Fitting a minibinder to a HIT family protein from Thermoproteus

The site on this target, a HIT family protein from Thermoproteus, posed a problem of mixed chemistry. Nonpolar side chains from helices and strands lay alongside arginines, a lysine and an aspartate. Covering nonpolar surface releases ordered water, but covering a charge strips away water that the charge needs, so a binder has to weigh burial against polar pairing. All structures and binding outcomes described here were predicted from computer models of the interface, and none was measured.

Target sequence: MSPFRIVETPWRYKYIVSSVAARSNSCFFCEYIQDPGRDRENLVFFRGKYSIGLLNRYPYTWGHVMVAPYRHLRDLAELSPEELAGLIRETYMIKRAVASLTKCQDILMGVNVGRAAGAGVEAHVHIHIIPTCQTIDPNIEPDRLEELLKEYRDKLSRLWS

Starting binder, an 80-residue minibinder: EDDEDDEEIDEDDEEYIELVEEILESILEAIREEGPDPDDSDYVNVAVSFAFYVFDVFPNSPIVEKFIDALFEILARFIR

This is the structural model for those sequences.
């Protein structure tokens, strides 16, 4: 999702505050990459040759996922041609899977570079895949949302071998 | 037999993708010739934007894989 300043929805507010307040050396993509034993908890559904795929924990719309290269780089241009091509192909494959599972063909895609992700604090470049067919109730109970995200993660994860 | 094969690329779609490739190449050339100190990021961002556009226009067509191949052949002529 684009770096919107402040929104009134509770889970959107948490996301923005966390991104802004998280001025640390840690990167959750790097952490999750190194922690395959906790993929379900971390909402990781895909580990390909070139990329890791995971659900957005604070989605605005149902089905929102992120795809990131394994290397911690701020810009897609820092990837080798092979890595970039592989990332793009895996992103396409994931986009199709998301479209199929959500039954949504209206999907936005975008790159979230450092400026958009809190001005270079955690600049691990990634691609957003955002279905726009169904918004998430902004008042959904956090425990219910987490349960739904884990169920969706499980379904996506079963598509890959 | 069974129509399991989605290799059949519509001639109109193929013609359209060739145009998209020409436009992409023209934009990259313009950046190289007219831009102030272009770097690899300038080229990659345009190329990736074109990929996302094609993914949207042809969500389930084999033409997308053909386009991705062409995209990176074109891009390779501009990046280091």
């Amino acid at each position: 999702m684009s770096p919107f300043r402040i929104v009134e929805t509770p889970w959107r507010y948490k996301y923005i505050v966390s991104s802004v307040a998280a001025r640390s050396n840690s990167c959750f993509f790097c952490e999750y990459i190194q922690d395959p034993g906790r993929d379900r908890e971390n909402l990781v559904f895909f580990r390909g040759k070139y990329s890791i795929g995971l659900l957005n924990r604070y989605p605005y719309t149902w089905g929102h996922v992120m795809v990131a290269p394994y290397r911690h780089l701020r810009d897609l241009a820092e990837l080798s041609p092979e890595e970039l091509a592989g990332l793009i192909r895996e992103t396409y494959m994931i986009k199709r899977a998301v479209a199929s599972l959500t039954k949504c063909q209206d999907i936005l895609m975008g790159v979230n570079v450092g400026r958009a992700a809190g001005a270079g604090v955690e600049a691990h470049v990634h691609i957003h895949i955002i279905p726009t067919c169904q918004t998430i109730d902004p008042n959904i109970e956090p425990d219910r949302l987490e349960e739904l995200l884990k169920e969706y993660r499980d379904k996506l994860s079963r598509l890959w071998s | 037999e069974d129509d399991e094969d989605d290799e059949e690329i519509d001639e109109d779609d193929e013609e359209y993708i060739e145009l998209v490739e020409e436009i992409l190449e023209s934009i990259l050339e313009a950046i190289r010739e007219e831009g102030p100190d272009p770097d690899d990021s300038d080229y990659v961002n345009v190329a990736v934007s074109f990929a996302f556009y094609v993914f949207d226009v042809f969500p389930n067509s084999p033409i997308v894989e053909k386009f991705i191949d062409a995209l990176f052949e074109i891009l390779a002529r501009f990046i280091r």

In the starting model, the binder's second helix laid V44, V48, F52 and F55 along the target's nonpolar surface, while its S41 hydrogen-bonded to target D75. A loop carried binder N60 to target R96. From the third helix, V64, I68 and F72 packed against the target, and E65 and D69 formed salt bridges with target R89. Each trial made one mutation in the parent, meaning the best design up to that point, and was judged against it.

In the first trial, F72L left the binder with much weaker predicted binding. The parent's F72, on the third helix, had rested on target L84, A85 and I88. Leucine is also nonpolar, but it is shorter and branched, and may have covered that patch poorly. The variant could not be placed reliably on the target, so its own contacts were unknown.

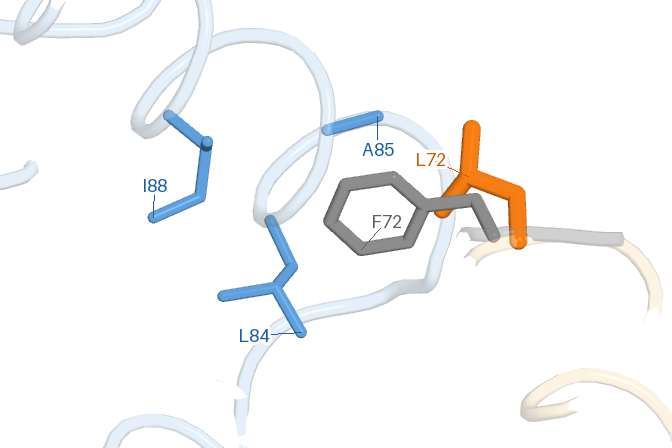
F72L near target L84, A85 and I88, with the old side chain in gray, the new one in orange and the target's residues in blue. In every panel, a dashed line is a polar contact in that particular model; the text follows the consensus of the predictions, so the two can differ.

Introducing V64G sharply lowered predicted binding. Binder V64 had packed against target Y92 from the third helix. Glycine has no side chain to offer the tyrosine ring, and its flexible backbone tends to destabilize helices. Either effect could have contributed, and no dependable bound structure emerged to tell them apart.

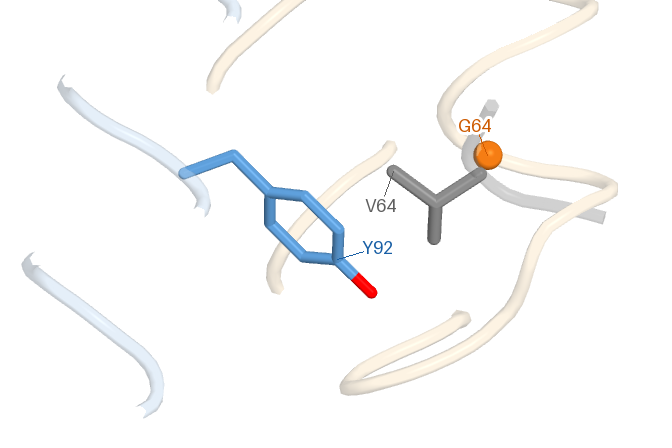
V64G beside target Y92.

The next trial, N60D, was a predicted improvement on the parent. In the binder's loop, N60 had made a hydrogen bond to target R96, and D60 turned this into a salt bridge. Aspartate is nearly the same size and shape as asparagine, so the likely benefit was a negative charge placed opposite the arginine with little need for rearrangement. N60D was carried forward.

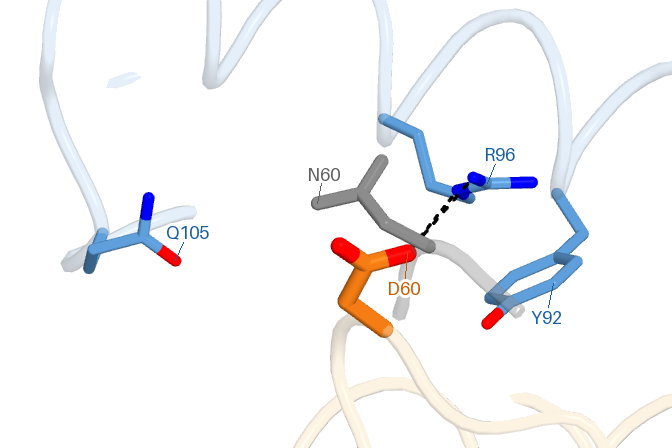
N60D with target Y92, R96 and Q105.

The F72M variant, built from this new parent, was predicted to be much the weaker binder. Methionine kept the phenylalanine's contacts with target L84 and A85, reached P81 and gave up I88. Elsewhere, binder F52 lost its contact with target V111. That loss at a separate nonpolar patch may have mattered more than the local exchange, although the contacts did not establish a cause. The parent kept F72.

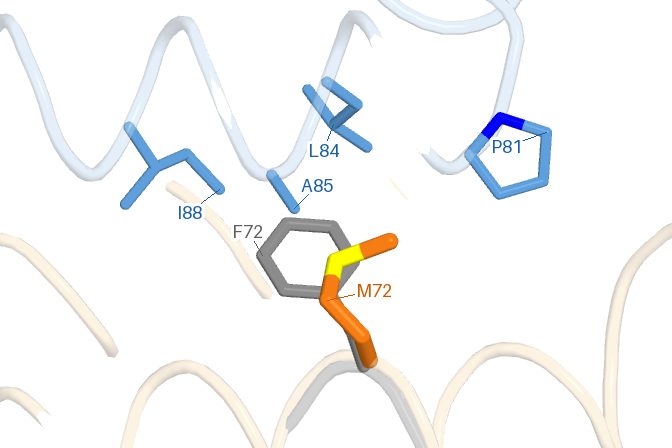
F72M with target P81, L84, A85 and I88.

Predicted affinity following D40N turned out higher. Position 40, on the binder's second helix, only grazed target A77 both before and after the mutation, so the contacts did not explain the gain. One possibility was that removing a negative charge helped in a strongly acidic binder, particularly next to S41, which engaged the target's acidic D75. D40N joined N60D in the parent.

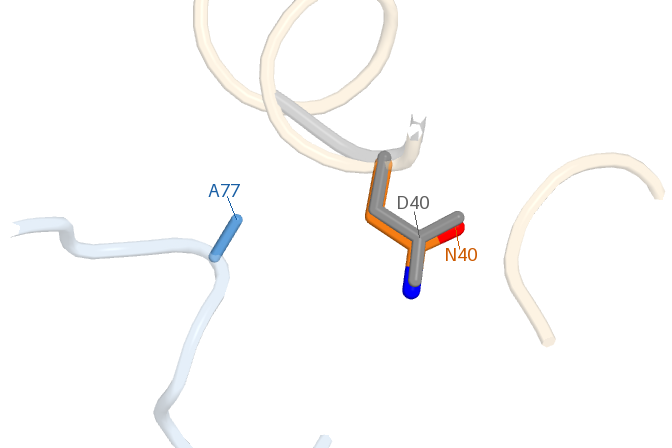
D40N beside target A77.

I68N left the binder far weaker in the prediction. Binder I68, on the third helix, had packed against target R89. Although arginine ends in a charge, its stalk is hydrocarbon and makes a good surface for a nonpolar neighbor. Asparagine probably served that surface badly, and it is also a poorer helix former. The model found no convincing way to dock this variant.

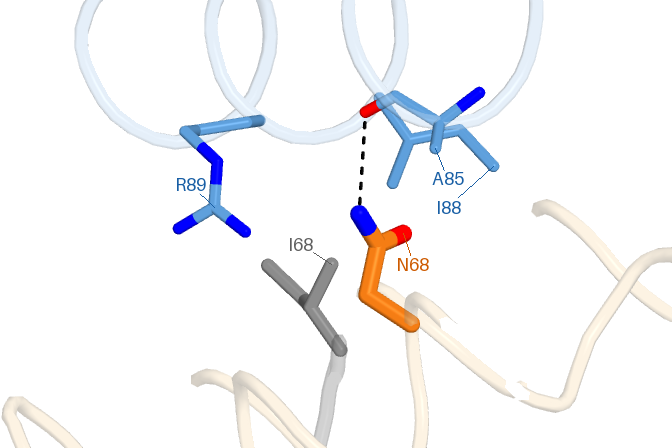
I68N with target A85, I88 and R89.

Introducing F55L greatly reduced modelled binding. From the second helix, binder F55 had packed on target I88, Y92 and M109, with a backbone hydrogen bond to K95. Leucine kept only the packing on Y92, and the backbone bond moved to that residue as the binder shifted. Binder F52 picked up target T91 and binder D56 formed a salt bridge with K95, but F52 lost G110 and V111, and binder V44 lost L84. The phenyl ring seemed to help set the position of the whole helix, and the new contacts evidently did not make up for the shift.

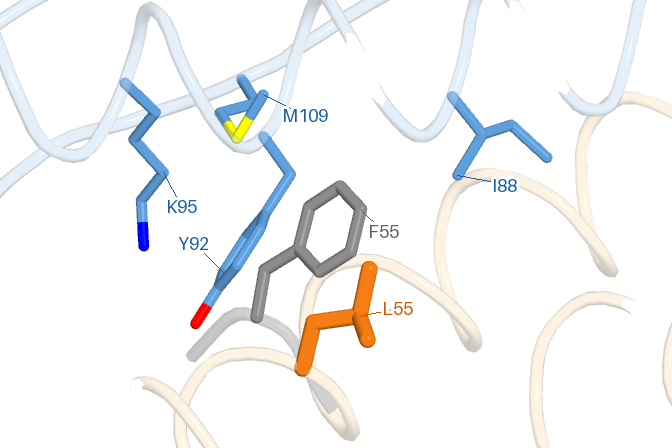
F55L with target I88, Y92, K95 and M109.

The N40P trial was a predicted step back from the parent. Like asparagine, proline made only a glancing contact with target A77, so no change in contacts accounted for the result. Proline restricts the backbone and has no amide hydrogen, which may have altered the start of the binder's second helix. N40 stayed.

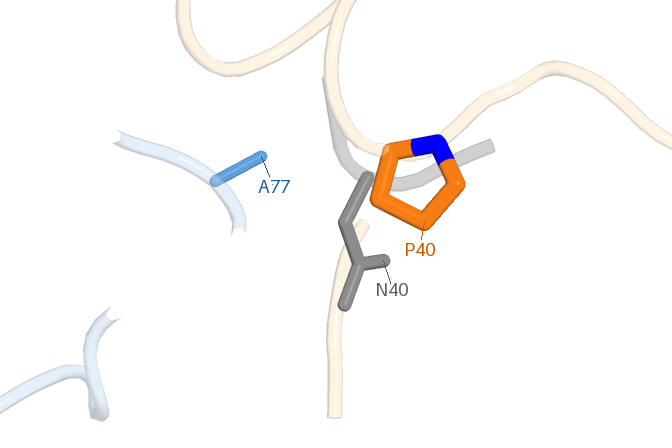
N40P beside target A77.

Built from the same parent, the S61T variant was computed to bind far more weakly. Binder S61, in the loop, had scarcely reached target Y92, whereas threonine both hydrogen-bonded to target R96 and packed against it. The added contacts therefore did not explain the outcome. Threonine's branched side chain may have strained the loop, or crowded an arginine already paired with binder D60. Gaining contacts was no guarantee of a better design.

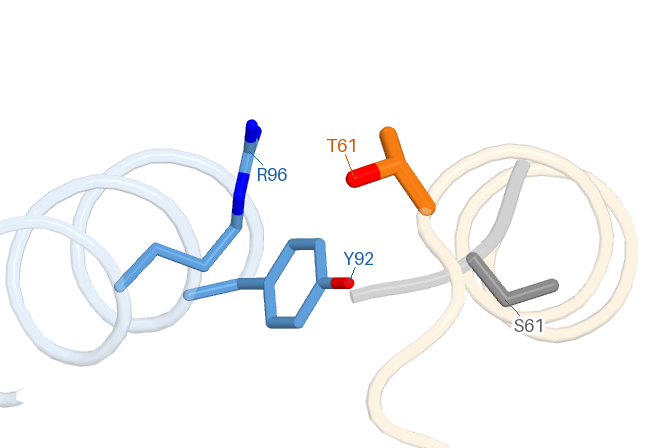
S61T with target Y92 and R96.

Predicted affinity following S41N came out much lower. Binder S41 had hydrogen-bonded to target D75 from the second helix, and asparagine kept a bond to D75 while adding packing on A77. Here too the contacts gave no clear reason for the drop. Perhaps the short hydroxyl suited the spacing, while the longer amide could reach the same partner only in a less comfortable geometry.

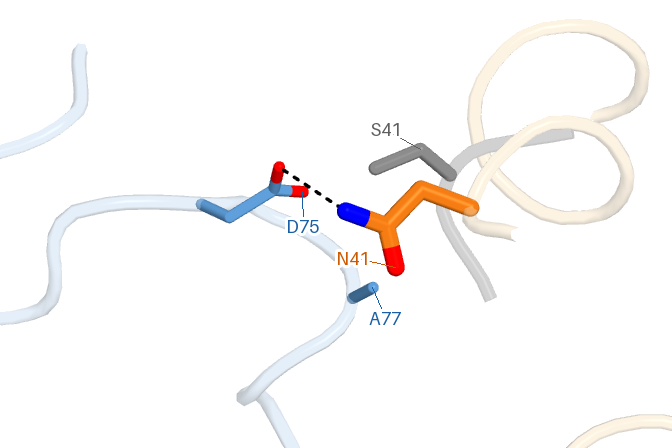
S41N with target D75 and A77.

F52Y left the binder with far poorer predicted binding, and with no trustworthy position on the target. The parent's F52 reached from the second helix to the target's strands, where it packed on M109, G110, V111 and I127. Tyrosine adds only a hydroxyl, but that group needs both room and a hydrogen-bonding partner. This nonpolar patch probably offered too little of either.

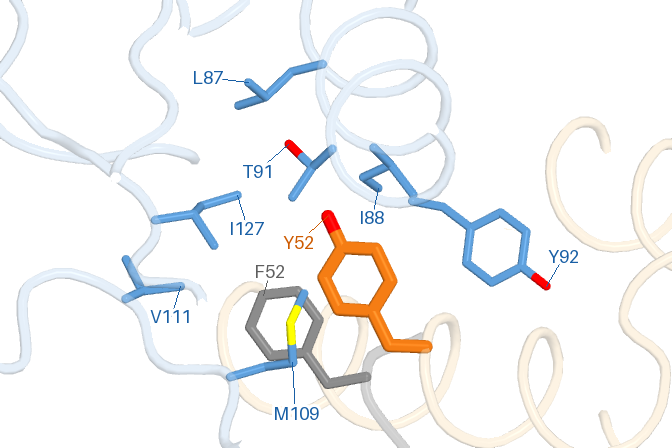
F52Y with target residues including M109, V111 and I127.

Introducing P59S cut predicted binding substantially. In the binder's loop, P59 had lightly brushed target Y92, K95 and R96, and serine was just as loosely associated, with Y92, K95 and Q105. Such marginal contacts said little about so large an effect. A plausible inference was that proline's rigid ring held the loop in shape and helped present the neighboring D60 to target R96.

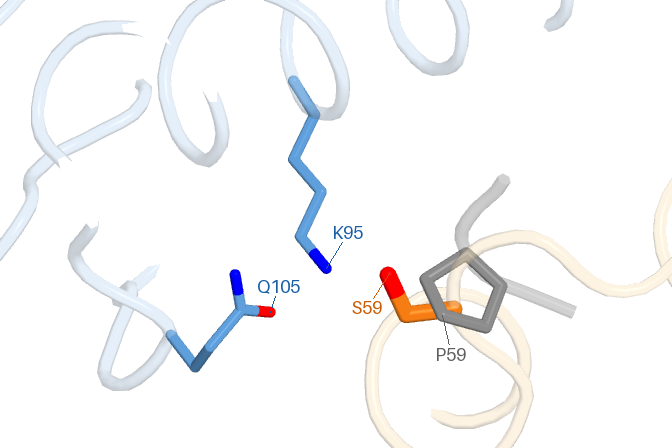
P59S with target K95 and Q105.

The V64M trial was a large predicted regression from the parent. Methionine packed on target Y92 just as valine had, so the identity of the partner did not explain it. Taken with V64G, the result suggested a preference for a compact nonpolar side chain at this point on the third helix. Glycine offered nothing to pack, while methionine may have been too long and flexible for the space.

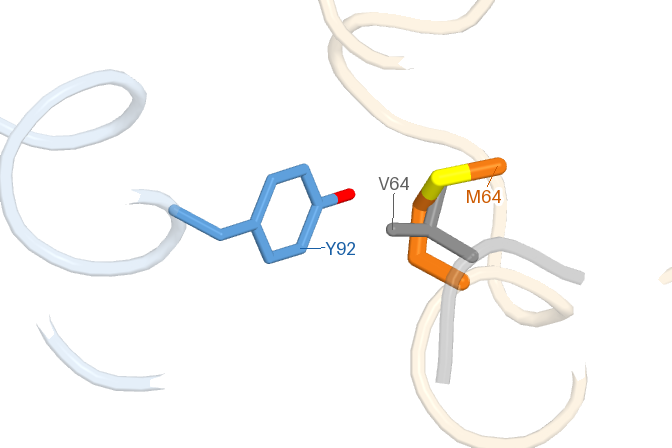
V64M beside target Y92.

The E65K variant was predicted to be by far the weaker binder when set against the parent. Binder E65, on the third helix, had shared target R89 with D69, each forming a salt bridge. Lysine removed one of those acidic partners and put a positive charge in its place. The complex could not be modelled with confidence, but repulsion from the arginine was a natural explanation.

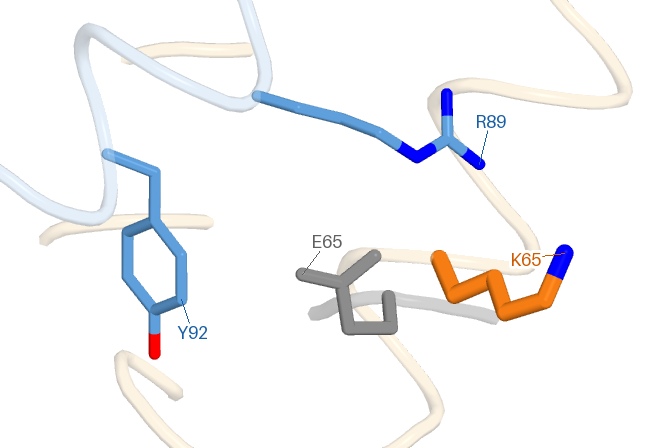
E65K with target R89 and Y92.

Computed affinity following F52M was much lower. Methionine preserved the nonpolar character of the side chain that had lain on target M109, G110, V111 and I127, yet the variant found no reliable binding arrangement. Together with F52Y, this suggested that the strand patch needed both the broad, rigid shape of a ring and the absence of a polar tip. Of the residues tried, only phenylalanine supplied both.

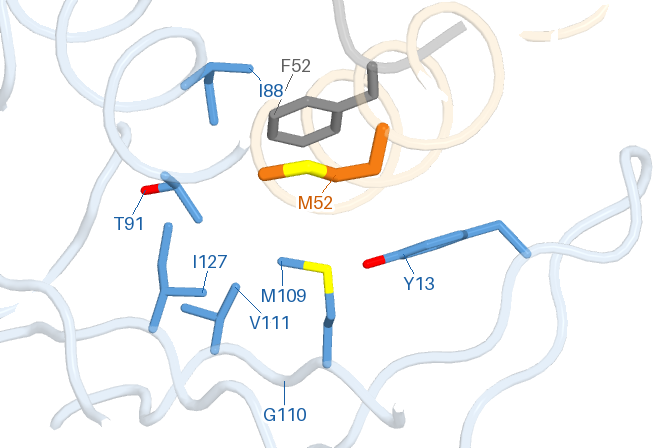
F52M with target residues including M109, G110, V111 and I127.

F72M, tried again on a parent that now carried D40N, left the design a stronger predicted binder. As before, methionine exchanged target I88 for P81 while keeping L84 and A85. This time binder F52 held on to target V111, and the contact lost elsewhere was between binder V48 and target I88. The two F72M variants differed only at position 40, far along the binder from position 72, and the contacts did not show how that could reverse the outcome. Keeping F52 fully seated may have let methionine's reach toward P81 pay off, though variation in the modelling could also have contributed. F72M was carried forward.

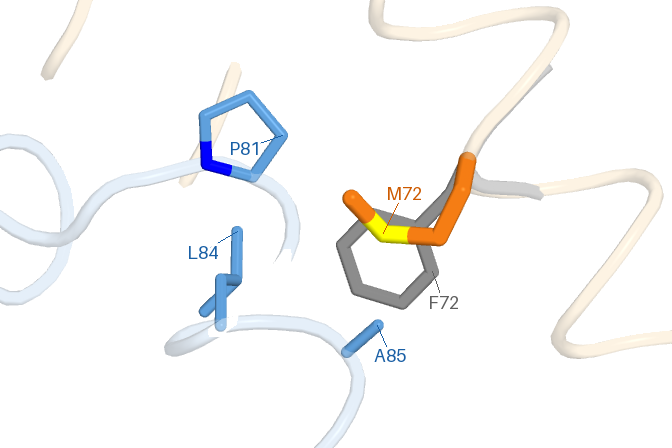
F72M with target P81, L84 and A85.

Introducing F55Y lowered predicted binding by a wide margin. Tyrosine still packed on target I88 and Y92, but it traded M109 for R89, and its backbone hydrogen bond moved from K95 to Y92. The binder shifted, gaining a salt bridge from its D39 to target R115 and packing from its V48 and A51 onto target I88. Meanwhile binder V48 lost target L76, and binder F52 lost G110 and V111. Leucine and tyrosine at position 55 had thus both given up M109 and pulled F52 off the same strand residues, which suggested that F55 and F52 worked as a pair.

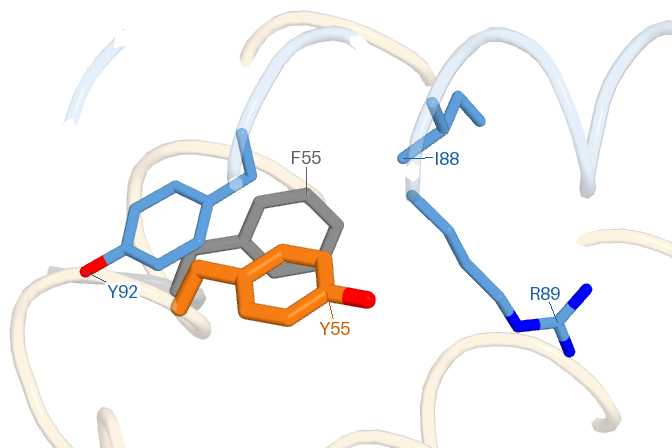
F55Y with target I88, R89 and Y92.

The best design overall carried D40N, N60D and F72M. It was predicted to bind far better than the starting design, and its interface was modelled with confidence.

Final binder: EDDEDDEEIDEDDEEYIELVEEILESILEAIREEGPDPDNSDYVNVAVSFAFYVFDVFPDSPIVEKFIDALMEILARFIR

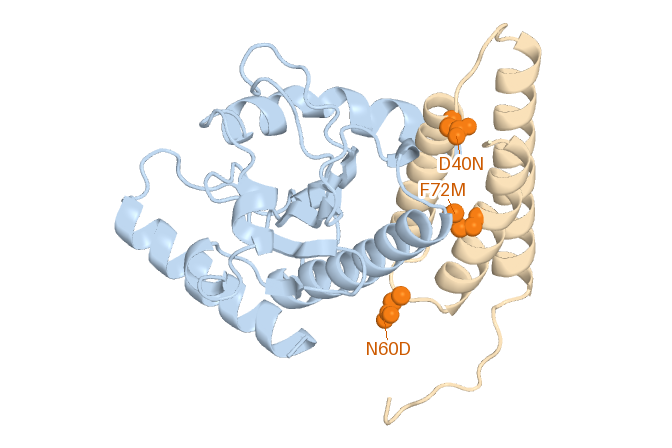
The final complex, with the target in pale blue, the binder in pale orange and the side chains that differ from the start as orange spheres.

For this target, the predictions favored a nonpolar core built on two binder phenylalanines, F52 against target M109, G110, V111 and I127, and F55 against I88, Y92 and M109. Around them, they favored a compact V64 on target Y92 and a nonpolar I68 on I88 and the stalk of R89. Position 72 needed a sizeable nonpolar side chain over L84 and A85, with methionine preferred to phenylalanine only in the design carrying N40. Binder V44 and V48 covered the area around target L76, but were never varied.

Among the polar contacts, the predictions favored acids opposite the target's arginines, with D60 at R96 and E65 at R89, alongside the untested D69. They also favored a small hydroxyl at position 41 for target D75, asparagine at 40, and P59 and S61 in the loop. They disfavored adding a hydroxyl to either core ring or replacing it with an aliphatic chain, placing a positive charge opposite R89, putting a polar residue at 68 or leucine at 72, and enlarging positions 41, 61 or 64, even where the larger side chain added contacts.